# An antibody Fv against ribosomal protein L14e: a residue-by-residue account

The target was 50S ribosomal protein L14e, a small, lysine-rich protein of the large ribosomal subunit; the sequence may be one domain of it.

Target sequence: MMDVGRVCTKIAGRDAGKKCVITEIIDDKYVMVDGECRARRVNINHLEPLDLVLKVNKSMSKEDIISAMKEAGLKLKERKRNQKELKQNKK

The binder was an antibody Fv, a heavy-chain and a light-chain variable domain, each numbered sequentially from its own first residue.

Starting design: VH: EVQLVESGPALVKPTQTLTLTCSFSGFSLSTSFLTVSWIRQPPGKALEWLALIFFFKSQDYITYSSSLKTRLTISKDTSKSQVVLTMTNMDPVDTATYYCARESSKYFTRGSGLDLWGRGTLVTVSS VL: QPVLTQPPSASGTPGQRVTISCSGSSSNSGYLFVSWYQQVPGTAPKLLIYGNNKRPSGVPDRFSGSKSATSASLAISGLQSEDEADYYCAADYNGVELRTVFGGGTKLTVL

In silico complex, binder last:
């Protein structure tokens, strides 16, 4: 079932195997996701739903969504930040 | 001992702005994954959900009732352990007992329900 | 605004089993989790059931909840005189924002 806050595993594409959360239901075929994967529109046929629904909405940052997933007990591979990205966020 | 207590005026005149405060004791707004809702109940009538605020990291996330959203503002004051509801342009039909309630979860998940309620505060809107 | 419908009243005699229904719109994707609240006159509501069918600590096991594709139900077995109260369902709305919707309430009378 495709619900806002539903944790899913991507089953297709570059991010296959990664966990994400539905942040918005667009229509019968498409949802917005974020999490270990890039924030993007995804066909529901490329998602396998898990039995876990989080307190998230579309305004939450990727970092907050990943934190919410970890707080719910999911084991995730953390996205590595390179030195260049850290410098750009410094101030 | 964990408590919520509503406070605010018992009487408000039509057109005035209502400000209600929900004060917390026995737990911290900054250390819990929780949602706070405001709910009202006119005398002899059903419960009506008004607004919620949930806290995650340094951000607040807010939802208002669709029918009342132009009149409602919800905010928090972490230093005072308070959540504040403001409702503009009060009318006699807004006479109700106003409750604050929390949803607290061991995890950042949905479906835990409102497990702790304040005792409520009656607000009468009358000339 | 989503609507949850409950019967306005229900009744039973001590020892009987009573059920109270809670139904939403025809769209089952509109509601995720149902909770139930007991309100004794003059008091704040108390949580009886959360997550469709789970009881918080201290709630007797004669209170049970269920949810189907189209509705939710609160069952009270072994009805007692102190069960006379108002009962409300509430649901998490399945939308882009977190939102709670209450039913209209059911006044339970113990005869």
């Amino acid at each position: 079932m495709m619900d806002v806050g539903r944790v899913c595993t991507k089953i297709a594409g570059r991010d296959a195997g990664k966990k994400c959360v539905i942040t918005e239901i667009i229509d019968d075929k498409y949802v917005m996701v974020d999490g270990e994967c890039r924030a993007r529109r995804v066909n529901i046929n490329h998602l396998e739903p898990l039995d876990l629904v989080l307190k998230v909405n579309k305004s939450m940052s990727k970092e907050d969504i990943i934190s919410a997933m970890k707080e719910a007990g999911l084991k995730l591979k953390e996205r590595k930040r390179n030195q260049k990205e850290l410098k750009q966020n410094k101030k | 001992e964990v408590q919520l207590v509503e406070s605010g005026p018992a009487l408000v005149k039509p057109t005035q702005t209502l400000t209600l405060t929900c004060s917390f004791s026995g737990f911290s707004l900054s250390t819990s994954f929780l949602t706070v809702s405001w709910i009202r109940q006119p005398p002899g009538k059903a419960l009506e959900w008004l607004a919620l605020i949930f806290f995650f990291k340094s951000q607040d996330y807010i939802t208002y009732s669709s029918s009342l959203k132009t009149r409602l503002t919800i905010s928090k004051d972490t230093s005072k352990s308070q959540v504040v509801l403001t409702m503009t342009n009060m009318d006699p039909v807004d006479t109700a007992t106003y409750y604050c309630a929390r949803e607290s979860s061991k995890y950042f998940t949905r479906g835990s329900g409102l497990d702790l309620w304040g005792r409520g505060t009656l607000v009468t809107v009358s000339s | 605004q989503p609507v949850l419908t409950q019967p306005p009243s229900a009744s039973g005699t001590p020892g009987q089993r009573v059920t109270i229904s809670c139904s939403g719109s025809s769209s089952n994707s509109g509601y995720l989790f149902v909770s139930w609240y007991q309100q004794v006159p003059g008091t704040a509501p108390k949580l009886l059931i959360y997550g469709n069918n789970k009881r918080p600590s201290g709630v007797p096991d004669r209170f049970s909840g269920s949810k189907s594709a189209t509705s939710a139900s609160l069952a009270i077995s072994g009805l007692q005189s102190e069960d006379e109260a108002d009962y409300y369902c509430a649901a998490d709305y399945n939308g882009v924002e977190l939102r709670t919707v209450f039913g209209g309430g059911t006044k339970l009378t113990v005869l």

The structures and the binding effects described here all came from computation; nothing was measured.

The target site combined a strand edge (Leu52 to Leu54), a loop (Lys55 to Ser61) and a helix face (Glu63 to Ala72), with Asp3 and Val4 alongside. It offered greasy patches, one prominent lysine and several acids. In the starting model, heavy-chain CDR-H1 and CDR-H2 lay over the helix and loop, CDR-H3 ran along Val53 to Lys55, and the light chain covered Asp3, Val4 and Val53. Each trial was compared with the reference, meaning the best design so far, and a set of changes was carried forward only if it ranked higher.

## CDR-H2 and CDR-H3 across the loop and helix

Trial 1 combined heavy-chain p.Phe56Glu + p.Tyr61Glu + p.Phe108Gln + p.Arg110Lys. Phe56 packed on the target's Met60, Asp64, Ser67 and Ala68, while Tyr61 packed on Met60 and hydrogen-bonded to Asp64. Phe108 paired backbone to backbone with Lys55 and packed on Lys55, Met60 and Ala68. Arg110 paired with Val53's backbone, and its side chain reached the backbone of Val4. The set was a poorer predicted binder, and the starting design stayed the reference. The model gave no trustworthy placement, so new contacts could not be read. Two added acids near the target's Asp64 may have caused charge repulsion.

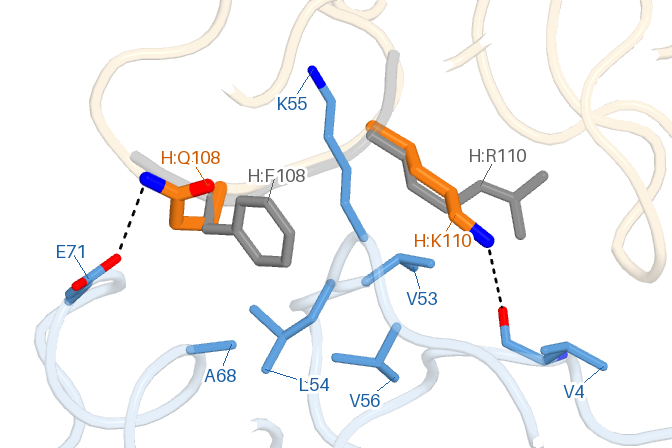
Close-up of heavy-chain p.Arg110Lys and p.Phe108Gln near target Val53, Lys55 and Ala68, with the old side chains gray, the new ones orange and the target's residues blue. Each close-up shows one of several predicted models, with close polar atoms joined by dashes; the description keeps to bonds found in a majority of the models.

Trial 2 joined heavy-chain p.Phe56Tyr + p.Tyr61Ala with light-chain p.Leu32Ile + p.Gly95Ser. The heavy-chain pair had the contacts just described; light-chain Leu32 packed on the target's Asp3, and Gly95 only grazed Val4. The score put the set level with the reference, which was kept. Tyr56 held Met60 and Asp64 but lost Ser67 and Ala68, and Ala61 retained just a faint touch on Asn57. Ile32 reached Val53 as well as Asp3, while Ser95 changed nothing visible. The light-chain gain may have offset the smaller heavy-chain contact.

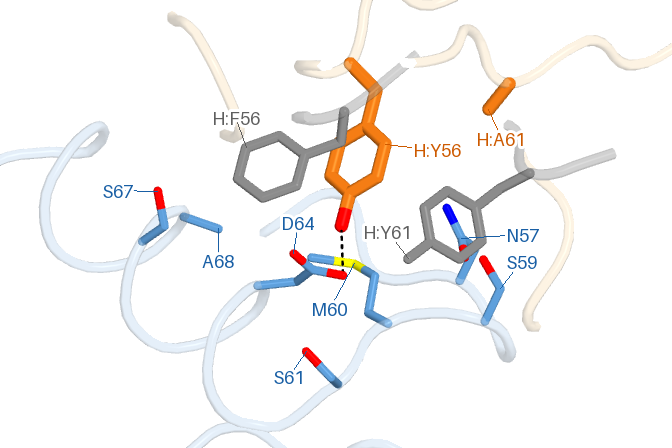
Close-up of heavy-chain p.Phe56Tyr and p.Tyr61Ala near target Asn57, Met60 and Asp64.

Trial 3 made one change, heavy-chain p.Thr109Leu in CDR-H3. Thr109 sat at the edge of the target's strand, with only light contact from Leu52 to Lys55 and at Ala72. The change was computed to be favorable, and Leu109 entered the reference. It now packed firmly on Leu52, though heavy-chain Phe108 no longer packed on Lys55. A larger, greasier side chain probably suited this hydrophobic strand edge better than threonine.

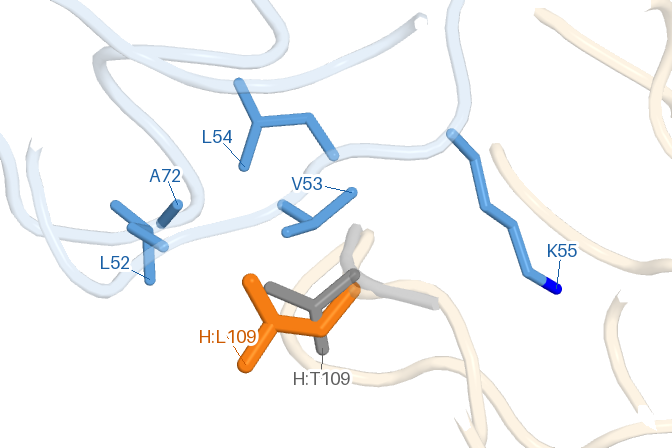
Close-up of heavy-chain p.Thr109Leu near target Leu52, Val53 and Leu54.

## CDR-H2 and CDR-H3 with the light chain at Asp3

Trial 4 brought together heavy-chain p.Tyr61Phe + p.Ser105Arg + p.Phe108Tyr and light-chain p.Asn94Arg. Tyr61 packed on the target's Ser59 and Met60 and hydrogen-bonded to Asp64. Ser105 had no steady contact, Phe108 kept its backbone pairing with Lys55 and packed on Glu71, and light-chain Asn94 hydrogen-bonded to Asp3. The combination was inferior by the score, so the reference stood. With no reliable modelled pose, the contacts could not say which change was responsible.

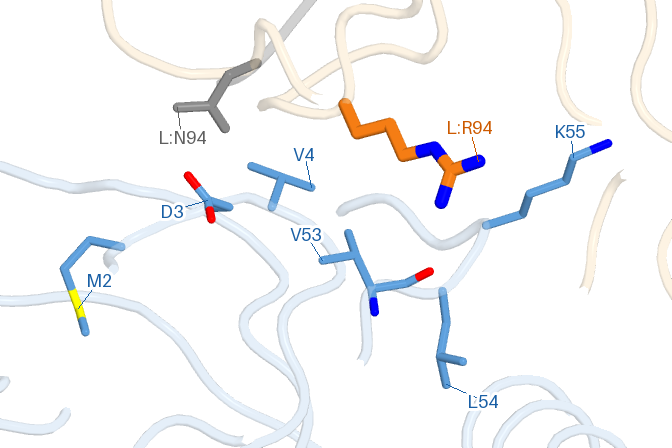
Close-up of light-chain p.Asn94Arg near target Asp3, Val4 and Lys55, with the variant laid onto the earlier design's pose.

Trial 5 paired heavy-chain p.Phe56Leu + p.Ser105Val. Phe56 packed on the target's Met60, Asp64 and Ser67, whereas Ser105 touched nothing steadily. The pair was expected to enhance affinity and became the reference. Leu56 kept Met60 and Asp64, and Val105 still made no steady contact. Nearby, heavy-chain Ser58 gained a hydrogen bond to Asp64, Tyr61 moved its bond from Asp64 to Asn57, and the backbone of light-chain Val96 bonded to Asn57. Leucine's smaller bulk may have eased this rearrangement, but the two changes were not separated.

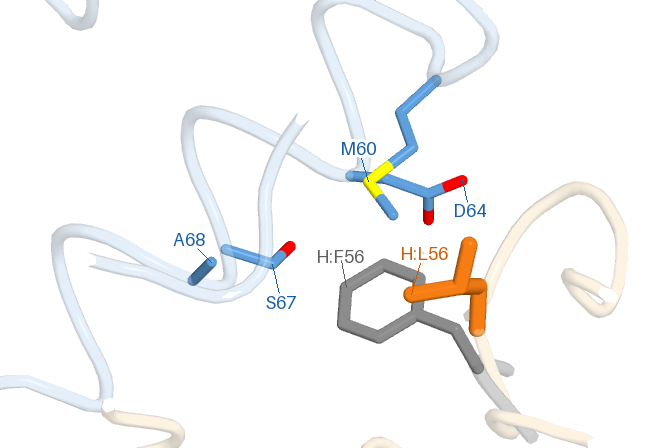
Close-up of heavy-chain p.Phe56Leu near target Met60, Asp64 and Ser67.

## CDR-H1 on the helix and CDR-L3 on the loop

Trial 6 held heavy-chain p.Phe33Met + p.Phe108Leu and light-chain p.Asn94Ser + p.Leu98Ile. Phe33 lay across the target's Ser67, Ala68 and Glu71, and Phe108 again paired with Lys55 and packed on Glu71. Asn94 bonded to Asp3 and, through its side chain, to the backbone of Val4; Leu98 made slight contact around Lys55. This set was predicted to destabilize the complex, and the reference was unchanged. Met33 kept only Glu71, Leu108 shifted to Ala68 while keeping its backbone pairing, and Ile98 packed on Lys55. Ser94 packed on Asp3 but lost both hydrogen bonds, perhaps because serine is shorter than asparagine.

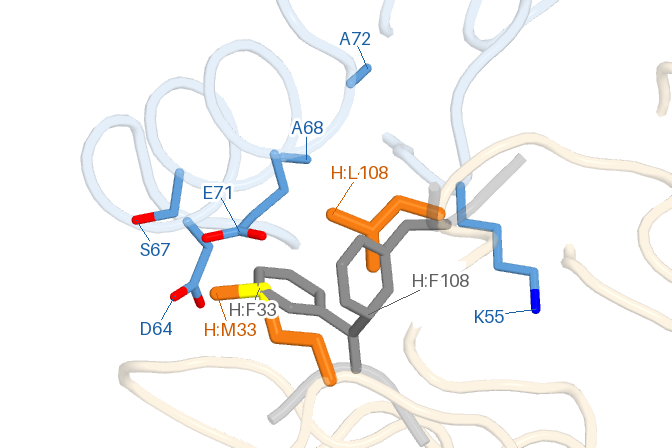
Close-up of heavy-chain p.Phe108Leu and p.Phe33Met near target Lys55, Ala68 and Glu71.

Trial 7 tested heavy-chain p.Phe33Tyr + p.Tyr61Phe with light-chain p.Leu32Ser + p.Gly95Ser. Phe33 covered the same helix residues, and Tyr61 hydrogen-bonded to the target's Asn57 and packed on it and Met60. Leu32 packed on Asp3 and Val53, and Gly95 brushed Val4. The outcome was a poorer predicted binder, leaving the reference in place. Tyr33 lost Ala68, Phe61 kept only Asn57, Ser32 barely met Asp3, and Ser95 had no steady contact. Heavy-chain Phe54 also lost Met60, and light-chain Val96 lost its backbone bond. Phenylalanine's missing hydroxyl accounts for the lost Tyr61 bond, though not necessarily for the ranking.

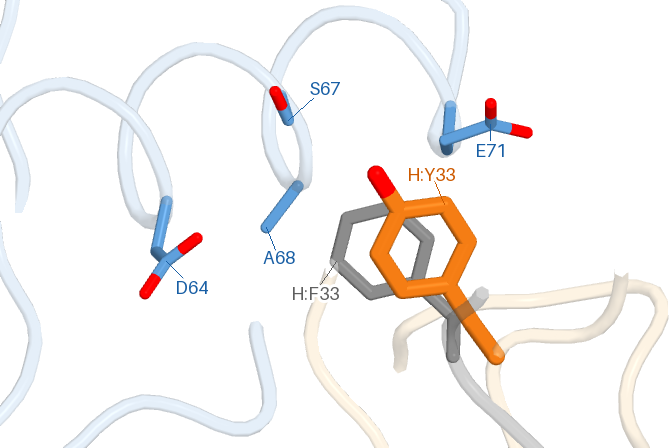
Close-up of heavy-chain p.Phe33Tyr near target Ser67, Ala68 and Glu71.

## CDR-H2 at the acidic helix start, and CDR-L3 beside it

Trial 8 grouped heavy-chain p.Thr31Lys + p.Lys57Pro + p.Ser58Thr + p.Phe108Ala. Thr31 had no steady contact. Lys57 packed on the target's Ser67 and bonded to Asp64 through its backbone, Ser58 bonded to Asp64 through both backbone and side chain, and Phe108 was placed as before. The group was superior by the score and became the reference. Pro57 packed on Asp64, and Lys31 remained out of contact. Ala108 only skimmed Lys55, and Leu109 lost Leu52. Thr58 kept both bonds to Asp64 and added packing on Glu63 and Asp64, plausibly through its extra methyl group, though no change was isolated.

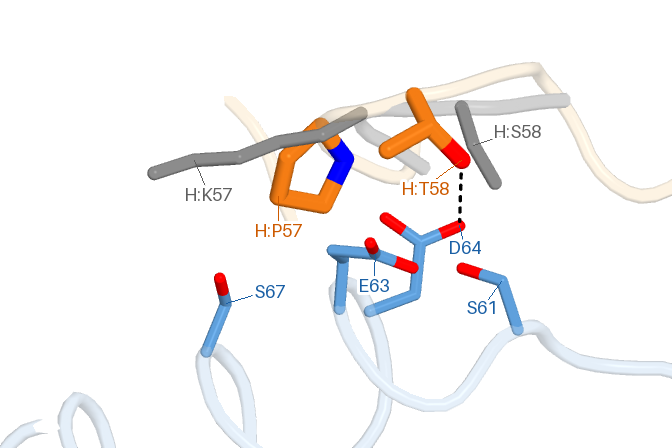
Close-up of heavy-chain p.Ser58Thr and p.Lys57Pro near target Glu63, Asp64 and Ser67.

Trial 9 made the single change light-chain p.Glu97Ile. Glu97, in CDR-L3, only lightly touched the target's Asn57. The change was computed to be strongly unfavorable, and the reference held. Ile97 made the same faint contact, while heavy-chain Pro57 shifted from Asp64 to Ser67. These contacts do not explain so large a drop; losing a negative charge opposite a lysine-rich protein is one possibility.

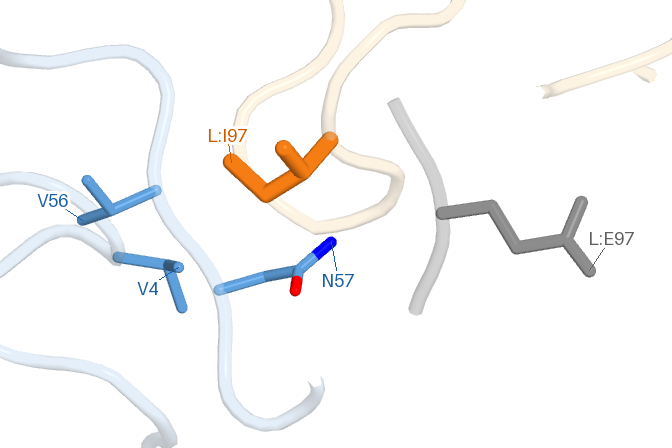
Close-up of light-chain p.Glu97Ile near target Val4, Val56 and Asn57, with the old binder laid onto the new pose.

## CDR-H1 and CDR-H2 around Lys55

Trial 10 united heavy-chain p.Thr35Val + p.Phe54Tyr with light-chain p.Leu32Ser + p.Thr100Trp. Phe54 packed on the target's Lys55 and Met60, and Leu32 on Asp3 and Val53; Thr35 and Thr100 had no steady contact. The set was predicted to stabilize the complex and was carried forward as the reference. Val35 now packed on Lys55, Ser32 barely met Asp3, and Trp100 stayed clear of the target. Pro57 moved to Ser67, heavy-chain Tyr107 packed on Glu71, and light-chain Asn94 bonded to the backbone of Val56. Tyr54 kept its packing and added a hydrogen bond to Lys55's backbone, which its new hydroxyl probably made possible.

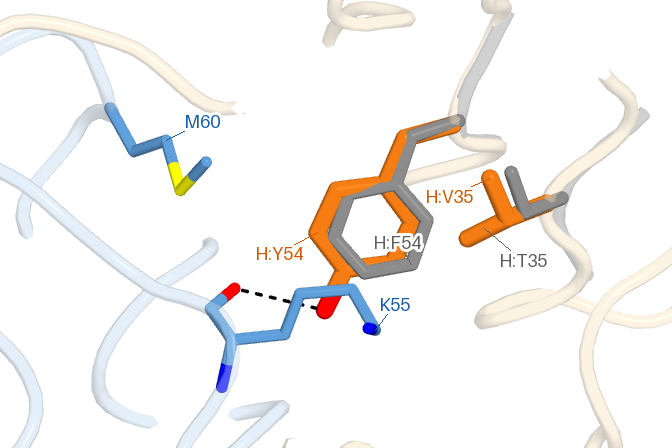
Close-up of heavy-chain p.Phe54Tyr and p.Thr35Val near target Lys55 and Met60.

Trial 11 placed heavy-chain p.Pro57Tyr + p.Gln59Lys beside light-chain p.Ser32Lys + p.Phe33Leu. Pro57 packed on the target's Ser67, the backbone of Gln59 bonded to Asp64, Ser32 grazed Asp3, and Phe33 packed on Val53. Together they were expected to reduce affinity, so the reference remained. Tyr57 kept Ser67 and gained a backbone bond to Asp64, but Lys59 lost its own, and neither Lys32 nor Leu33 made steady contact. Heavy-chain Tyr61 switched its bond from Asn57 to Asp64, and Thr58 lost its bond to Ser61. Leucine, smaller and not aromatic, may have filled the space at Val53 poorly.

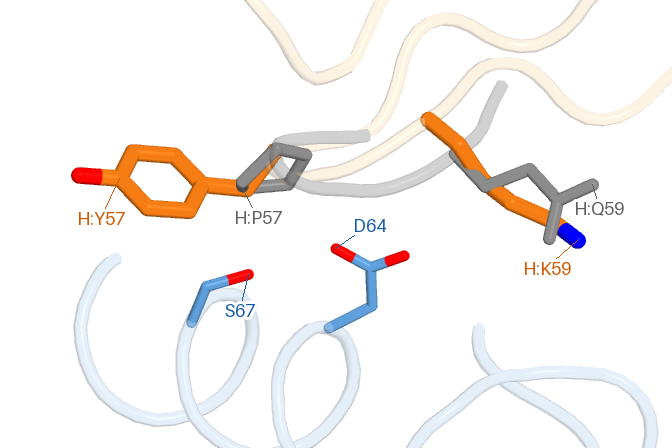
Close-up of heavy-chain p.Pro57Tyr and p.Gln59Lys near target Asp64 and Ser67.

## CDR-H3 and CDR-L3 around the strand and Lys55

Trial 12 assembled heavy-chain p.Tyr107Leu + p.Arg110Lys and light-chain p.Val96Ala + p.Leu98Ile. Tyr107 packed on the target's Glu71 and Ala72, while Arg110 paired with Val53's backbone and packed from Val53 to Lys55. Val96 lightly touched Asn57 and Ser59, and Leu98 packed on Lys55. The score showed no real difference, and the reference was retained. Leu107 and Ala96 made only weak contacts, and light-chain Asn94 lost its bond to Asn57. Lys110 reproduced all of Arg110's contacts, and Ile98 added Asn57 to Lys55. The similar character of these last two swaps may explain the tolerance.

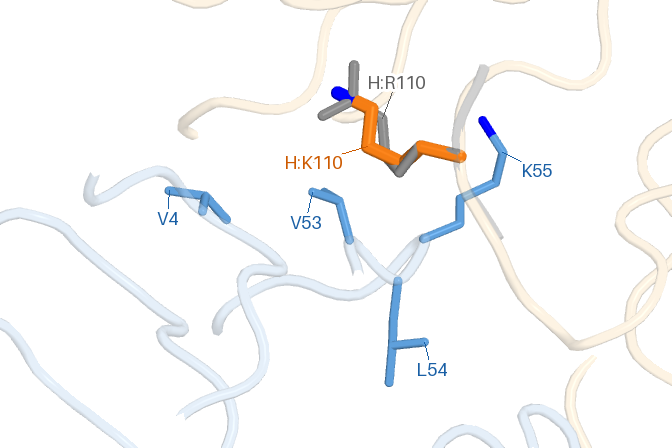
Close-up of heavy-chain p.Arg110Lys near target Val53, Leu54 and Lys55.

Trial 13 coupled light-chain p.Asp92Lys + p.Leu98Pro. Asp92 lay near the target's Lys55, touching it lightly, and Leu98 packed on the same lysine. The pair was a far poorer predicted binder and was not carried forward. No dependable pose emerged. A new lysine close to Lys55 would be expected to repel it, but proline's share in the loss is unknown.

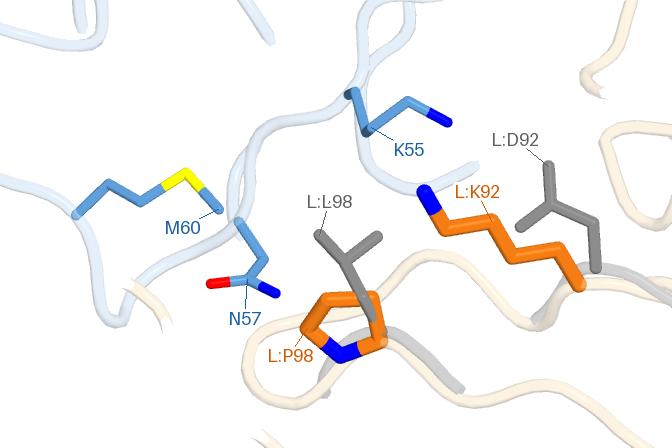
Close-up of light-chain p.Leu98Pro and p.Asp92Lys near target Lys55, Asn57 and Met60, with the variant laid onto the earlier design's pose.

## CDR-H2 and CDR-H3 on the helix, with CDR-L3 at Val4

Trial 14 merged heavy-chain p.Thr58Tyr + p.Tyr61Trp + p.Tyr107Asn with light-chain p.Asn94Leu. Thr58 bonded to the target's Ser61 and Asp64 and packed on Glu63; Tyr61 bonded to Asn57 and packed on Ser59 and Met60; Tyr107 packed on Glu71 and Ala72. Asn94 bonded to Asn57 and to the backbones of Val4 and Val56. The set was inferior by a wide margin, and the reference stood. Tyr58 kept its packing and backbone bond but lost its side-chain bonds, Trp61 packed on Asn57 and Met60 without a hydrogen bond, and Asn107 kept only Glu71. Leu94 merely grazed Val4, as expected of a side chain that cannot hydrogen-bond.

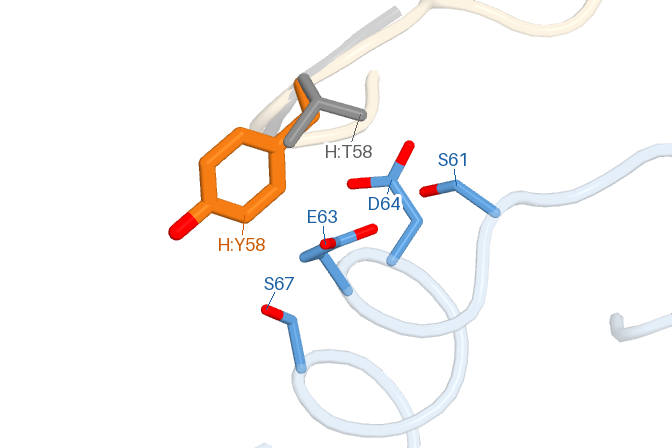
Close-up of heavy-chain p.Thr58Tyr near target Ser61, Glu63 and Asp64.

Trial 15 contained heavy-chain p.Tyr54Met + p.Pro57Lys + p.Tyr107Lys and light-chain p.Asn28Ile. Tyr54 bonded to the backbone of the target's Lys55 and packed on Lys55 and Met60, Pro57 packed on Ser67, and Tyr107 lay on Glu71 and Ala72; Asn28 had no steady contact. The combination was computed to be unfavorable, and the reference was unchanged. Lys107 kept both helix contacts, Lys57 exchanged Ser67 for a backbone bond to Asp64, and Ile28 remained out of contact. Met54 kept only Lys55; it cannot form tyrosine's side-chain hydrogen bond, which may have contributed.

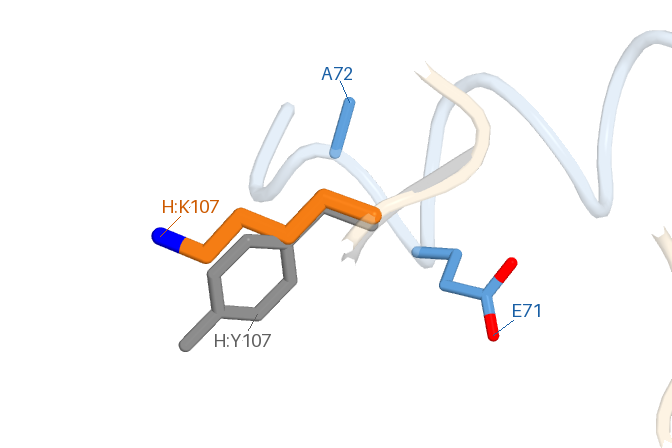
Close-up of heavy-chain p.Tyr107Lys near target Glu71 and Ala72.

## The complete interface

The best design overall was the one from trial 10, a far better predicted binder than the starting design.

Final design: VH: EVQLVESGPALVKPTQTLTLTCSFSGFSLSKSFLVVSWIRQPPGKALEWLALIYFLPTQDYITYSSSLKTRLTISKDTSKSQVVLTMTNMDPVDTATYYCARESVKYALRGSGLDLWGRGTLVTVSS VL: QPVLTQPPSASGTPGQRVTISCSGSSSNSGYSFVSWYQQVPGTAPKLLIYGNNKRPSGVPDRFSGSKSATSASLAISGLQSEDEADYYCAADYNGVELRWVFGGGTKLTVL

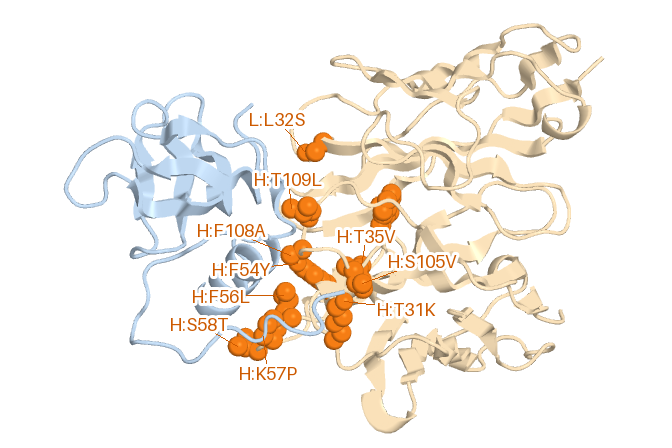
The whole final complex, with the target pale blue, the binder pale orange and the side chains that differ from the start shown as orange spheres.

## What this target wants from a binder

The clearest lessons come from the two single changes: the predictions favor leucine over threonine at heavy-chain 109, and glutamate over isoleucine at light-chain 97, although the contacts do not explain the latter. The other lessons are more tentative, because those changes were tested in groups.

Around the target's Lys55 and Met60, the predictions favor tyrosine at heavy-chain 54, for packing plus a hydrogen bond, and a compact greasy residue such as leucine at 56. At the acidic start of the helix, threonine at 58 combines a small size with a hydroxyl, and proline at 57 outranked the sets that replaced it. Phenylalanine at heavy-chain 33 suits the helix face, since both sets that altered it ranked lower. Position 108 appears to need its backbone pairing more than a large side chain. Position 110 seems to accept arginine or lysine, and tyrosine at 107 may be replaceable by leucine.

On the light chain, the predictions favor asparagine at 94, which can hydrogen-bond around Val4 and Asn57; arginine, serine and leucine all appeared in lower-ranked sets. Phenylalanine at 33 suits Val53, and leucine or isoleucine at 98 can pack on Lys55. The main things to avoid are added acids facing Asp64, added lysine beside Lys55, and the loss of side chains that both pack and hydrogen-bond.